Interviewer: The site on this serine/threonine protein phosphatase mixes acidic side chains with aromatic and aliphatic ones. How does a minibinder cover the greasy parts without stranding charged groups away from water?

The target is: MPPESWIEHRRPGDRERLGWIRPDGDGFVAHDALGREATGTVDWLTAEEALEERGLHWLADLYQLDLPDGTRERVRIVEVTPERVVVKVDDFGAVDVVTASYVLPFPAPDTLRPFEGDASTFEGGLLPA

The 63-residue starting binder is: SNMTEKQQTSIVKQILTTNRLDRLDIILKYVSKELAEKGLRKYRPKMSEEFYEIVKKAIREVQ

Predicted starting complex, target first:
Amino acid sequence: MPPESWIEHRRPGDRERLGWIRPDGDGFVAHDALGREATGTVDWLTAEEALEERGLHWLADLYQLDLPDGTRERVRIVEVTPERVVVKVDDFGAVDVVTASYVLPFPAPDTLRPFEGDASTFEGGLLPA
Amino acid sequence: SNMTEKQQTSIVKQILTTNRLDRLDIILKYVSKELAEKGLRKYRPKMSEEFYEIVKKAIREVQ
């Protein structure tokens, strides 16, 4: 759950939640839809504009998740709420493959990061889990 | 809310001096009536007449 001091920020037109803005020192810090810091300490309108510019499309990107046993999974985000983030191991488009899901805390832990691998090695998107 | 007086003053300054009517609700929700009224007087020269009258009415109606 986000702290009560975090002020929810929604896109004016469709009211989609873009993230939160929290007080910090003499200014504010924007937190994105995963609850992670999107800015340093900035003024209020700058924090709002940063969240509006980022939007939400990046949630559909590919991610990597570091697991406690030292392995790393290639995942996609399938749910984001103020209570949790759920990711699913990428199935590479394979419709008959059931892949694992992981329930992560909110804010998302730093073990969840944008995927940095070479996407060209997955031409066709069909690699075994 | 957890905002300091300095943070509240910064919000009021930014919203009033830029005439952001679409952000008036932030002032009404998170800024004390006293600080909002001080800002209204201080930043009046930067506010259009229409914006000023709307904000003044809204702040006055806060208990």

Designer: That depends on where each side chain sits. Every structure and binding effect here, however believable, is computed rather than measured. The starting binder is the current lead, and its placement on the target is uncertain.

Interviewer: The first trial is M3→K, in the binder's opening loop. What does the methionine touch?

Designer: Without a reliable pose, no partner can be assigned. Predicted affinity decreases, and the lysine version is also unplaced. Losing a hydrophobic side chain may be the cost.

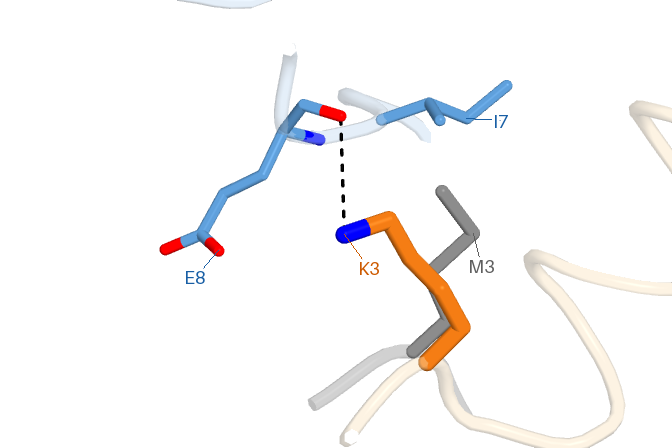
M3→K near target I7 and E8, with the old binder laid onto the new pose; the old side chain is gray, the new one orange and target residues blue. Dashes in these pictures mark polar contacts in a single prediction; the text follows the consensus of the predictions, so the two can differ.

Interviewer: What about Q7→T, in the first helix?

Designer: The glutamine's partners are unknown too. The edit is predicted to be damaging, and the pose stays uncertain. Threonine is shorter and β-branched, which may suit this helical position less well.

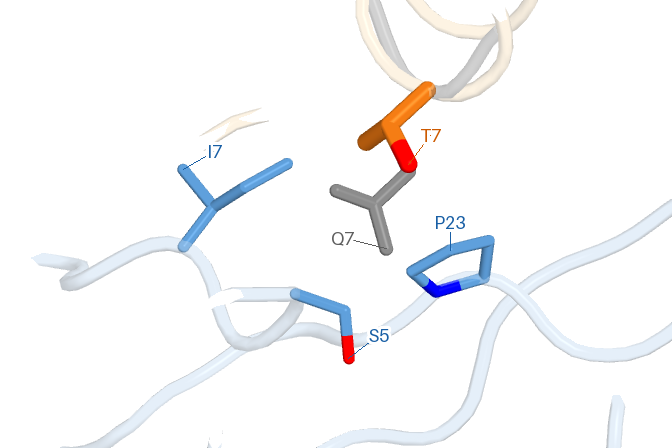
Q7→T near target S5, I7 and P23, with the old binder overlaid on the new pose.

Interviewer: R23→K exchanges one positive loop residue for another.

Designer: The arginine has no established contacts. Predicted affinity holds steady. The lysine lies against target L45 and E48 and forms salt bridges with E48 and E52, but that sensible pairing brings no net gain, so R23 stays.

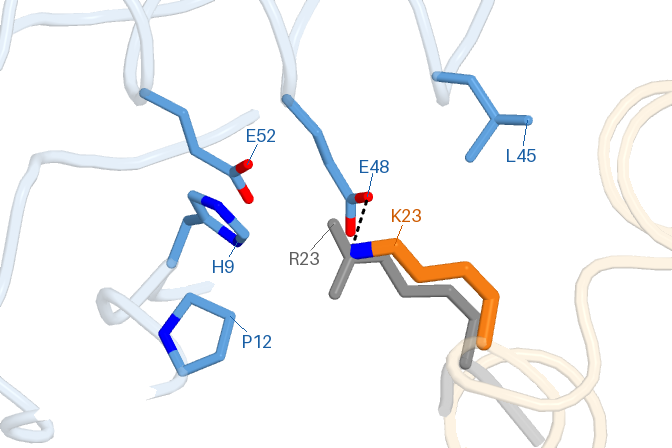
R23→K with target H9, P12, L45, E48 and E52.

Interviewer: How does M3→Q fare, with a neutral polar side chain?

Designer: It replaces the same unplaced methionine, and predicted affinity decreases. No dependable pose emerges. Since both lysine and glutamine lose ground, I infer that this position prefers something nonpolar.

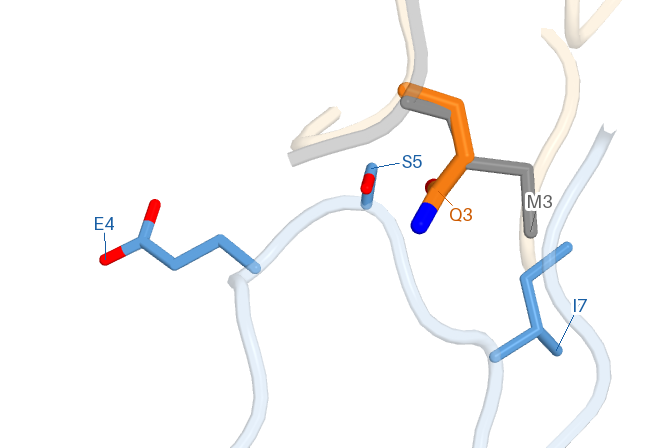
M3→Q near target E4, S5 and I7, with the old binder overlaid on the new pose.

Interviewer: I11→W puts a large ring on the first helix.

Designer: What the isoleucine touches is unresolved. This edit is predicted to be damaging. The tryptophan may be too bulky, though the docking remains too doubtful to show a clash.

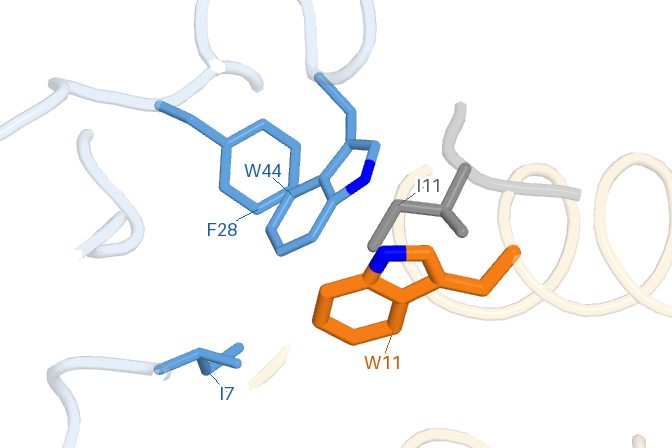
I11→W with target I7, F28 and W44.

Interviewer: And Q7→Y?

Designer: Starting again from the glutamine with no known partner, predicted affinity decreases. The binder still lacks a settled position. A rigid ring may be a poor substitute for a slim, flexible amide.

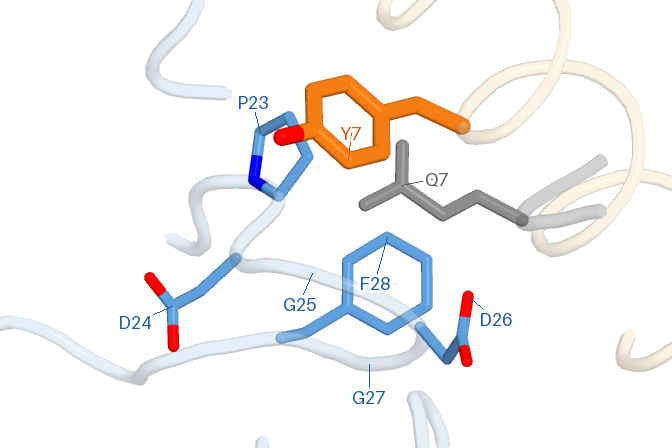
Q7→Y beside the target stretch from P23 to F28.

Interviewer: V55→F is in the fourth helix.

Designer: The valine has no assignable target contact. Phenylalanine is predicted to be tolerated, with no real change. The pose is still uncertain, and the edit is not kept.

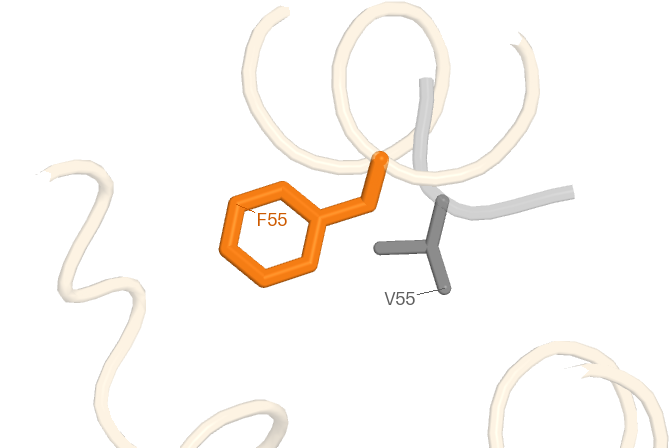
V55→F, with no target residue close enough to draw.

Interviewer: What happens with Q7→R, given the target's acidic residues?

Designer: The glutamine is still unplaced, and replacing it is predicted to be damaging. Arginine yields no trustworthy pose either, so a complementary charge alone seems insufficient here.

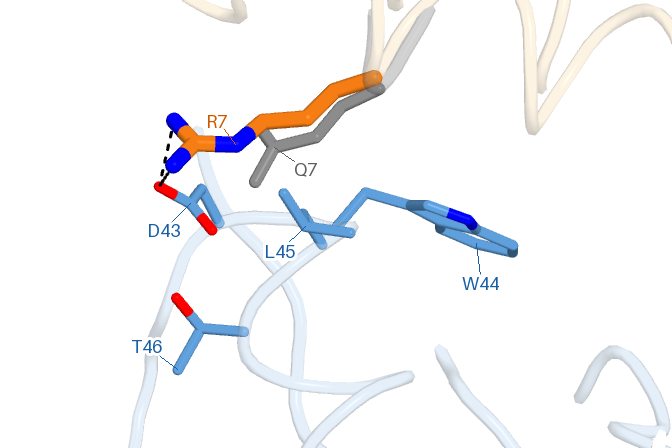
Q7→R near target D43, W44, L45 and T46, with the old binder overlaid on the new pose.

Interviewer: Next is N2→H, near the binder's amino terminus.

Designer: No partner is known for this loop asparagine. Predicted affinity is essentially unchanged. The histidine rests against target S5, apparently too minor a contact to matter, and the current lead stands.

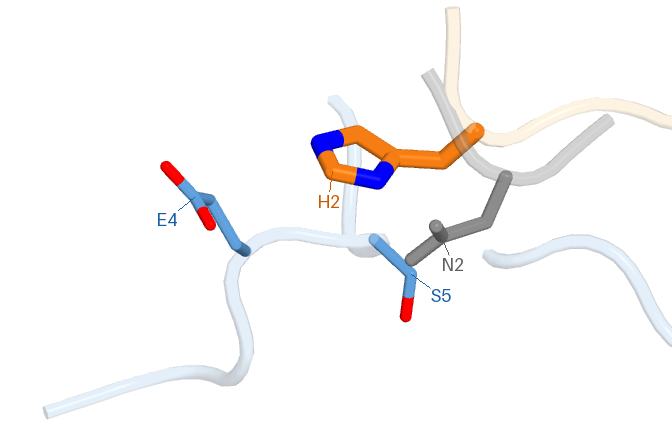
N2→H with target E4 and S5.

Interviewer: And N2→T?

Designer: Swapping out the same unplaced asparagine is predicted to be tolerated, without benefit. Threonine makes no lasting target contact, so this position probably contributes little. N2 remains.

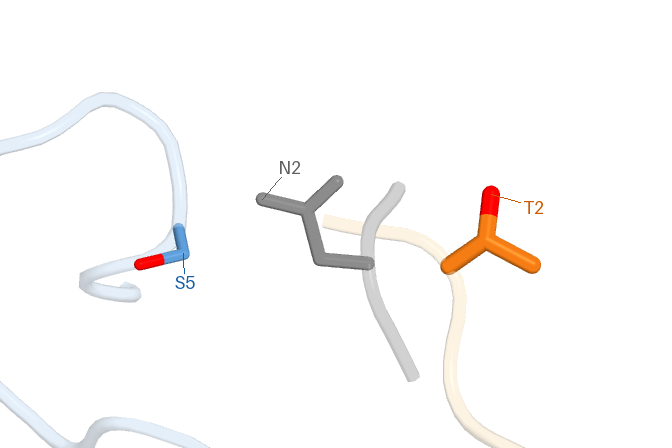
N2→T with target S5.

Interviewer: Q7→E keeps the shape but adds a negative charge.

Designer: The original amide's contacts remain undefined. With glutamate, predicted affinity decreases and the pose is unresolved. Glutamate lacks the amide's hydrogen-bond donor and may be repelled by the target's acids; either could contribute.

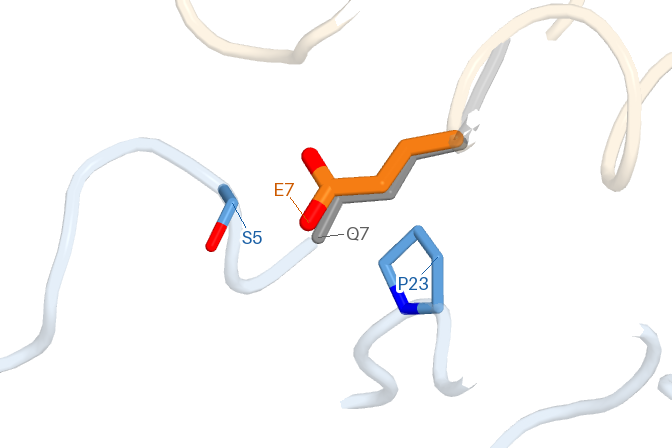
Q7→E near target S5 and P23, with the old binder overlaid on the new pose.

Interviewer: What does K6→R do, one position earlier in that helix?

Designer: The lysine's partners cannot yet be named. Predicted affinity stays about level, and the placement is still doubtful. Preserving the charge may be why little changes. K6 stays.

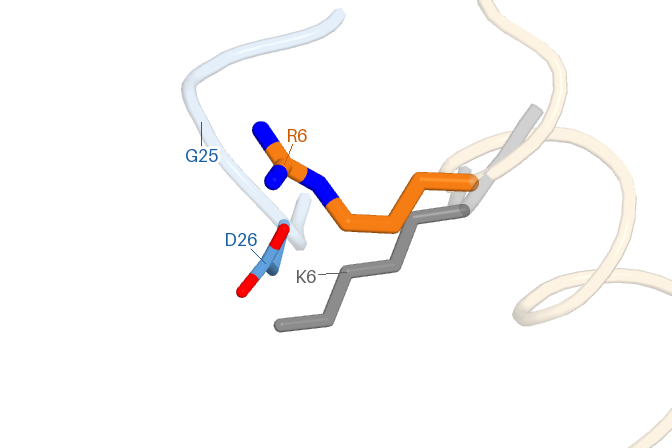
K6→R with target G25 and D26.

Interviewer: I26→V removes one carbon from a side chain in the second helix.

Designer: The isoleucine has no reliable contacts. This edit is predicted to be advantageous, and the design becomes the current lead. The binder now has a credible pose, with V26 against target W44. The smaller side chain probably lets the helix settle against that ring.

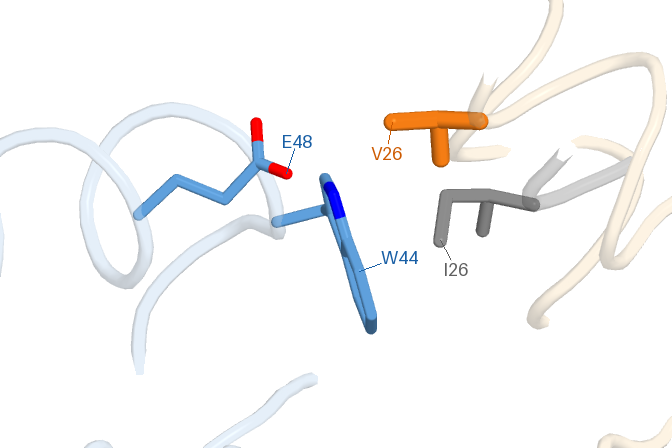
I26→V with target W44 and E48.

Interviewer: On that background, what about V62→K, in the closing loop?

Designer: The valine has no consistent contact with the target. Lysine is predicted to be tolerated, with no clear gain, and it finds no partner either. Elsewhere, binder R23 comes to lie against target E48, but the edit is not carried forward.

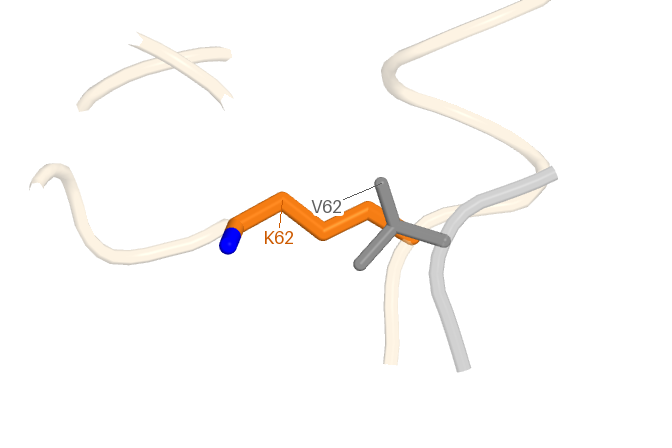
V62→K, with no target residue close enough to draw.

Interviewer: Then comes Q7→I.

Designer: In the current lead, the glutamine hydrogen-bonds to the backbone of target G25 and leans on F28. Predicted affinity decreases sharply, and the pose becomes unreliable. Isoleucine's side chain cannot make that bond. Threonine, tyrosine, arginine and glutamate also lost ground, so glutamine's particular reach and neutral amide seem to matter together.

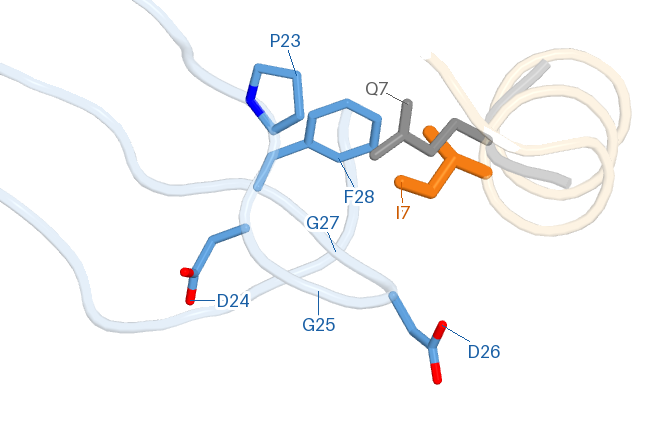
Q7→I beside the target stretch from P23 to F28.

Interviewer: What does V26→W give?

Designer: The valine sits against target W44. Tryptophan is predicted to be severely damaging, and the binder loses its defined placement. As valine also outperforms isoleucine, the likely explanation is limited room beside the target's ring.

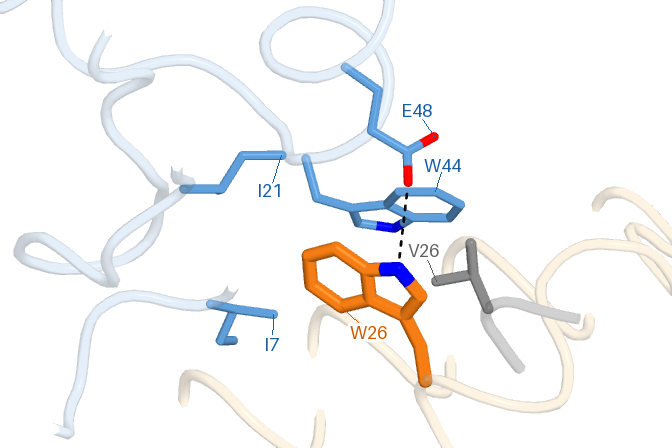
V26→W with target I7, I21, W44 and E48.

Interviewer: Q14→G removes a side chain from the first helix.

Designer: That glutamine hydrogen-bonds to target D43 and the backbone of W44 and L45, and presses against D43 and L45. Predicted affinity increases greatly, making this the current lead, with V26 retained. Glycine only grazes W44 and L45, and the binder shifts. Binder T4 gains a hydrogen bond to target D26, while Q7 now touches D26 and bonds to the G27 backbone. Binder M3 leaves target W44, I15 leaves L45, and R20 loses its salt bridge to E49. Glycine usually weakens a helix, so I infer that the glutamine, despite its bonds, obstructs a better overall fit.

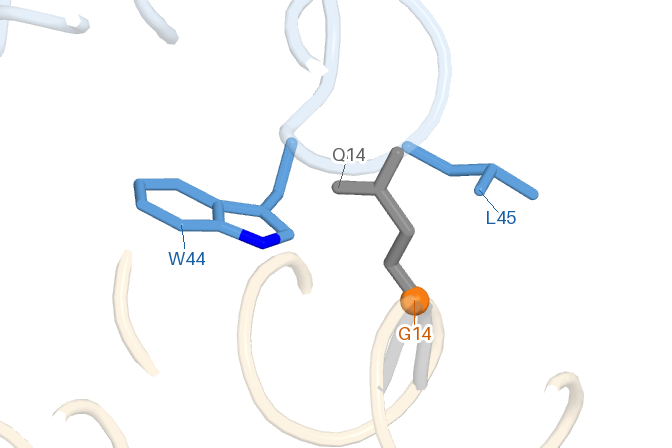
Q14→G near target W44 and L45, with the old binder overlaid on the new pose.

Interviewer: D22→E lengthens an acidic loop residue.

Designer: The aspartate forms a salt bridge with target R15. Predicted affinity hardly moves. Glutamate only brushes target P12 and R15, while binder R20 gains contact with target E48. Those changes may offset each other, or the bridge may be worth little. D22 stays.

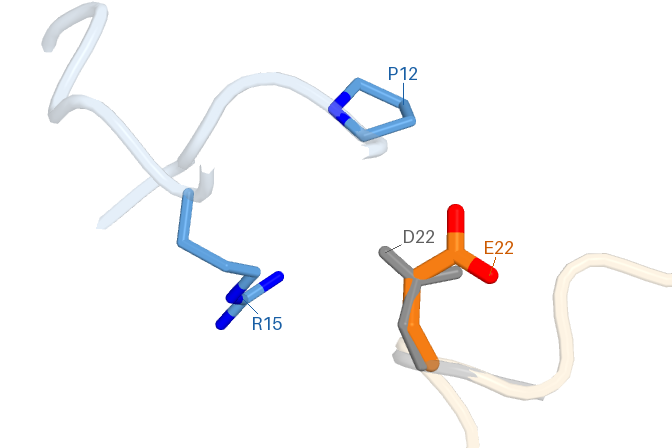
D22→E with target P12 and R15.

Interviewer: Which design comes out best overall?

Designer: The one carrying I26→V + Q14→G. Its predicted affinity is far above that of the start, and its interface is modelled with confidence.

Its sequence is: SNMTEKQQTSIVKGILTTNRLDRLDVILKYVSKELAEKGLRKYRPKMSEEFYEIVKKAIREVQ

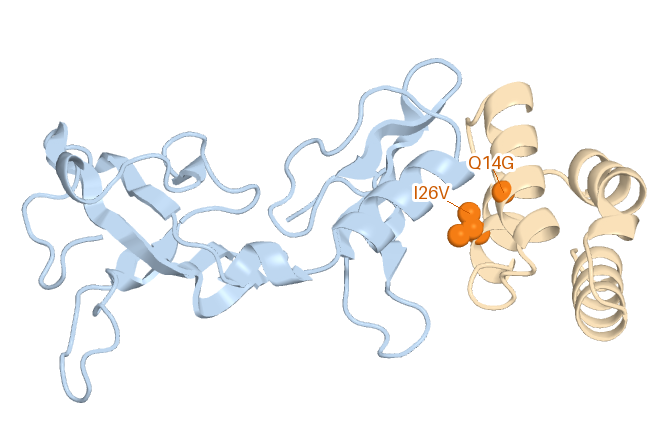
The final complex, with the target pale blue, the binder pale orange and side chains that differ from the start as orange spheres.

Interviewer: So what does this target want from a binder?

Designer: The predictions favor modest hydrophobic side chains around the target's two aromatic rings: binder M3 on target P23 and F28, I11 on F28 and W44, and V26 on W44. Binder Y30 and T18 extend that cover to target I7 and L45, respectively, though neither is varied here.

Polar groups surround this patch. Glutamine is favored at binder position 7, where it bonds to the backbone of target G25 and G27. Binder T4 and K6 engage target D26, S10 bonds to the W44 backbone, and R23 bonds to H9 and the E8 backbone. Binder R20 pairs with target E48 and E52, and D22 with R15. Swaps that preserve charge at binder positions 6, 22 and 23 make little predicted difference.

Above all, the predictions favor leaving room near target W44 and L45, with glycine at binder position 14 and valine at 26. They argue against tryptophan at 11 or 26, lysine or glutamine at 3, and replacing Q7.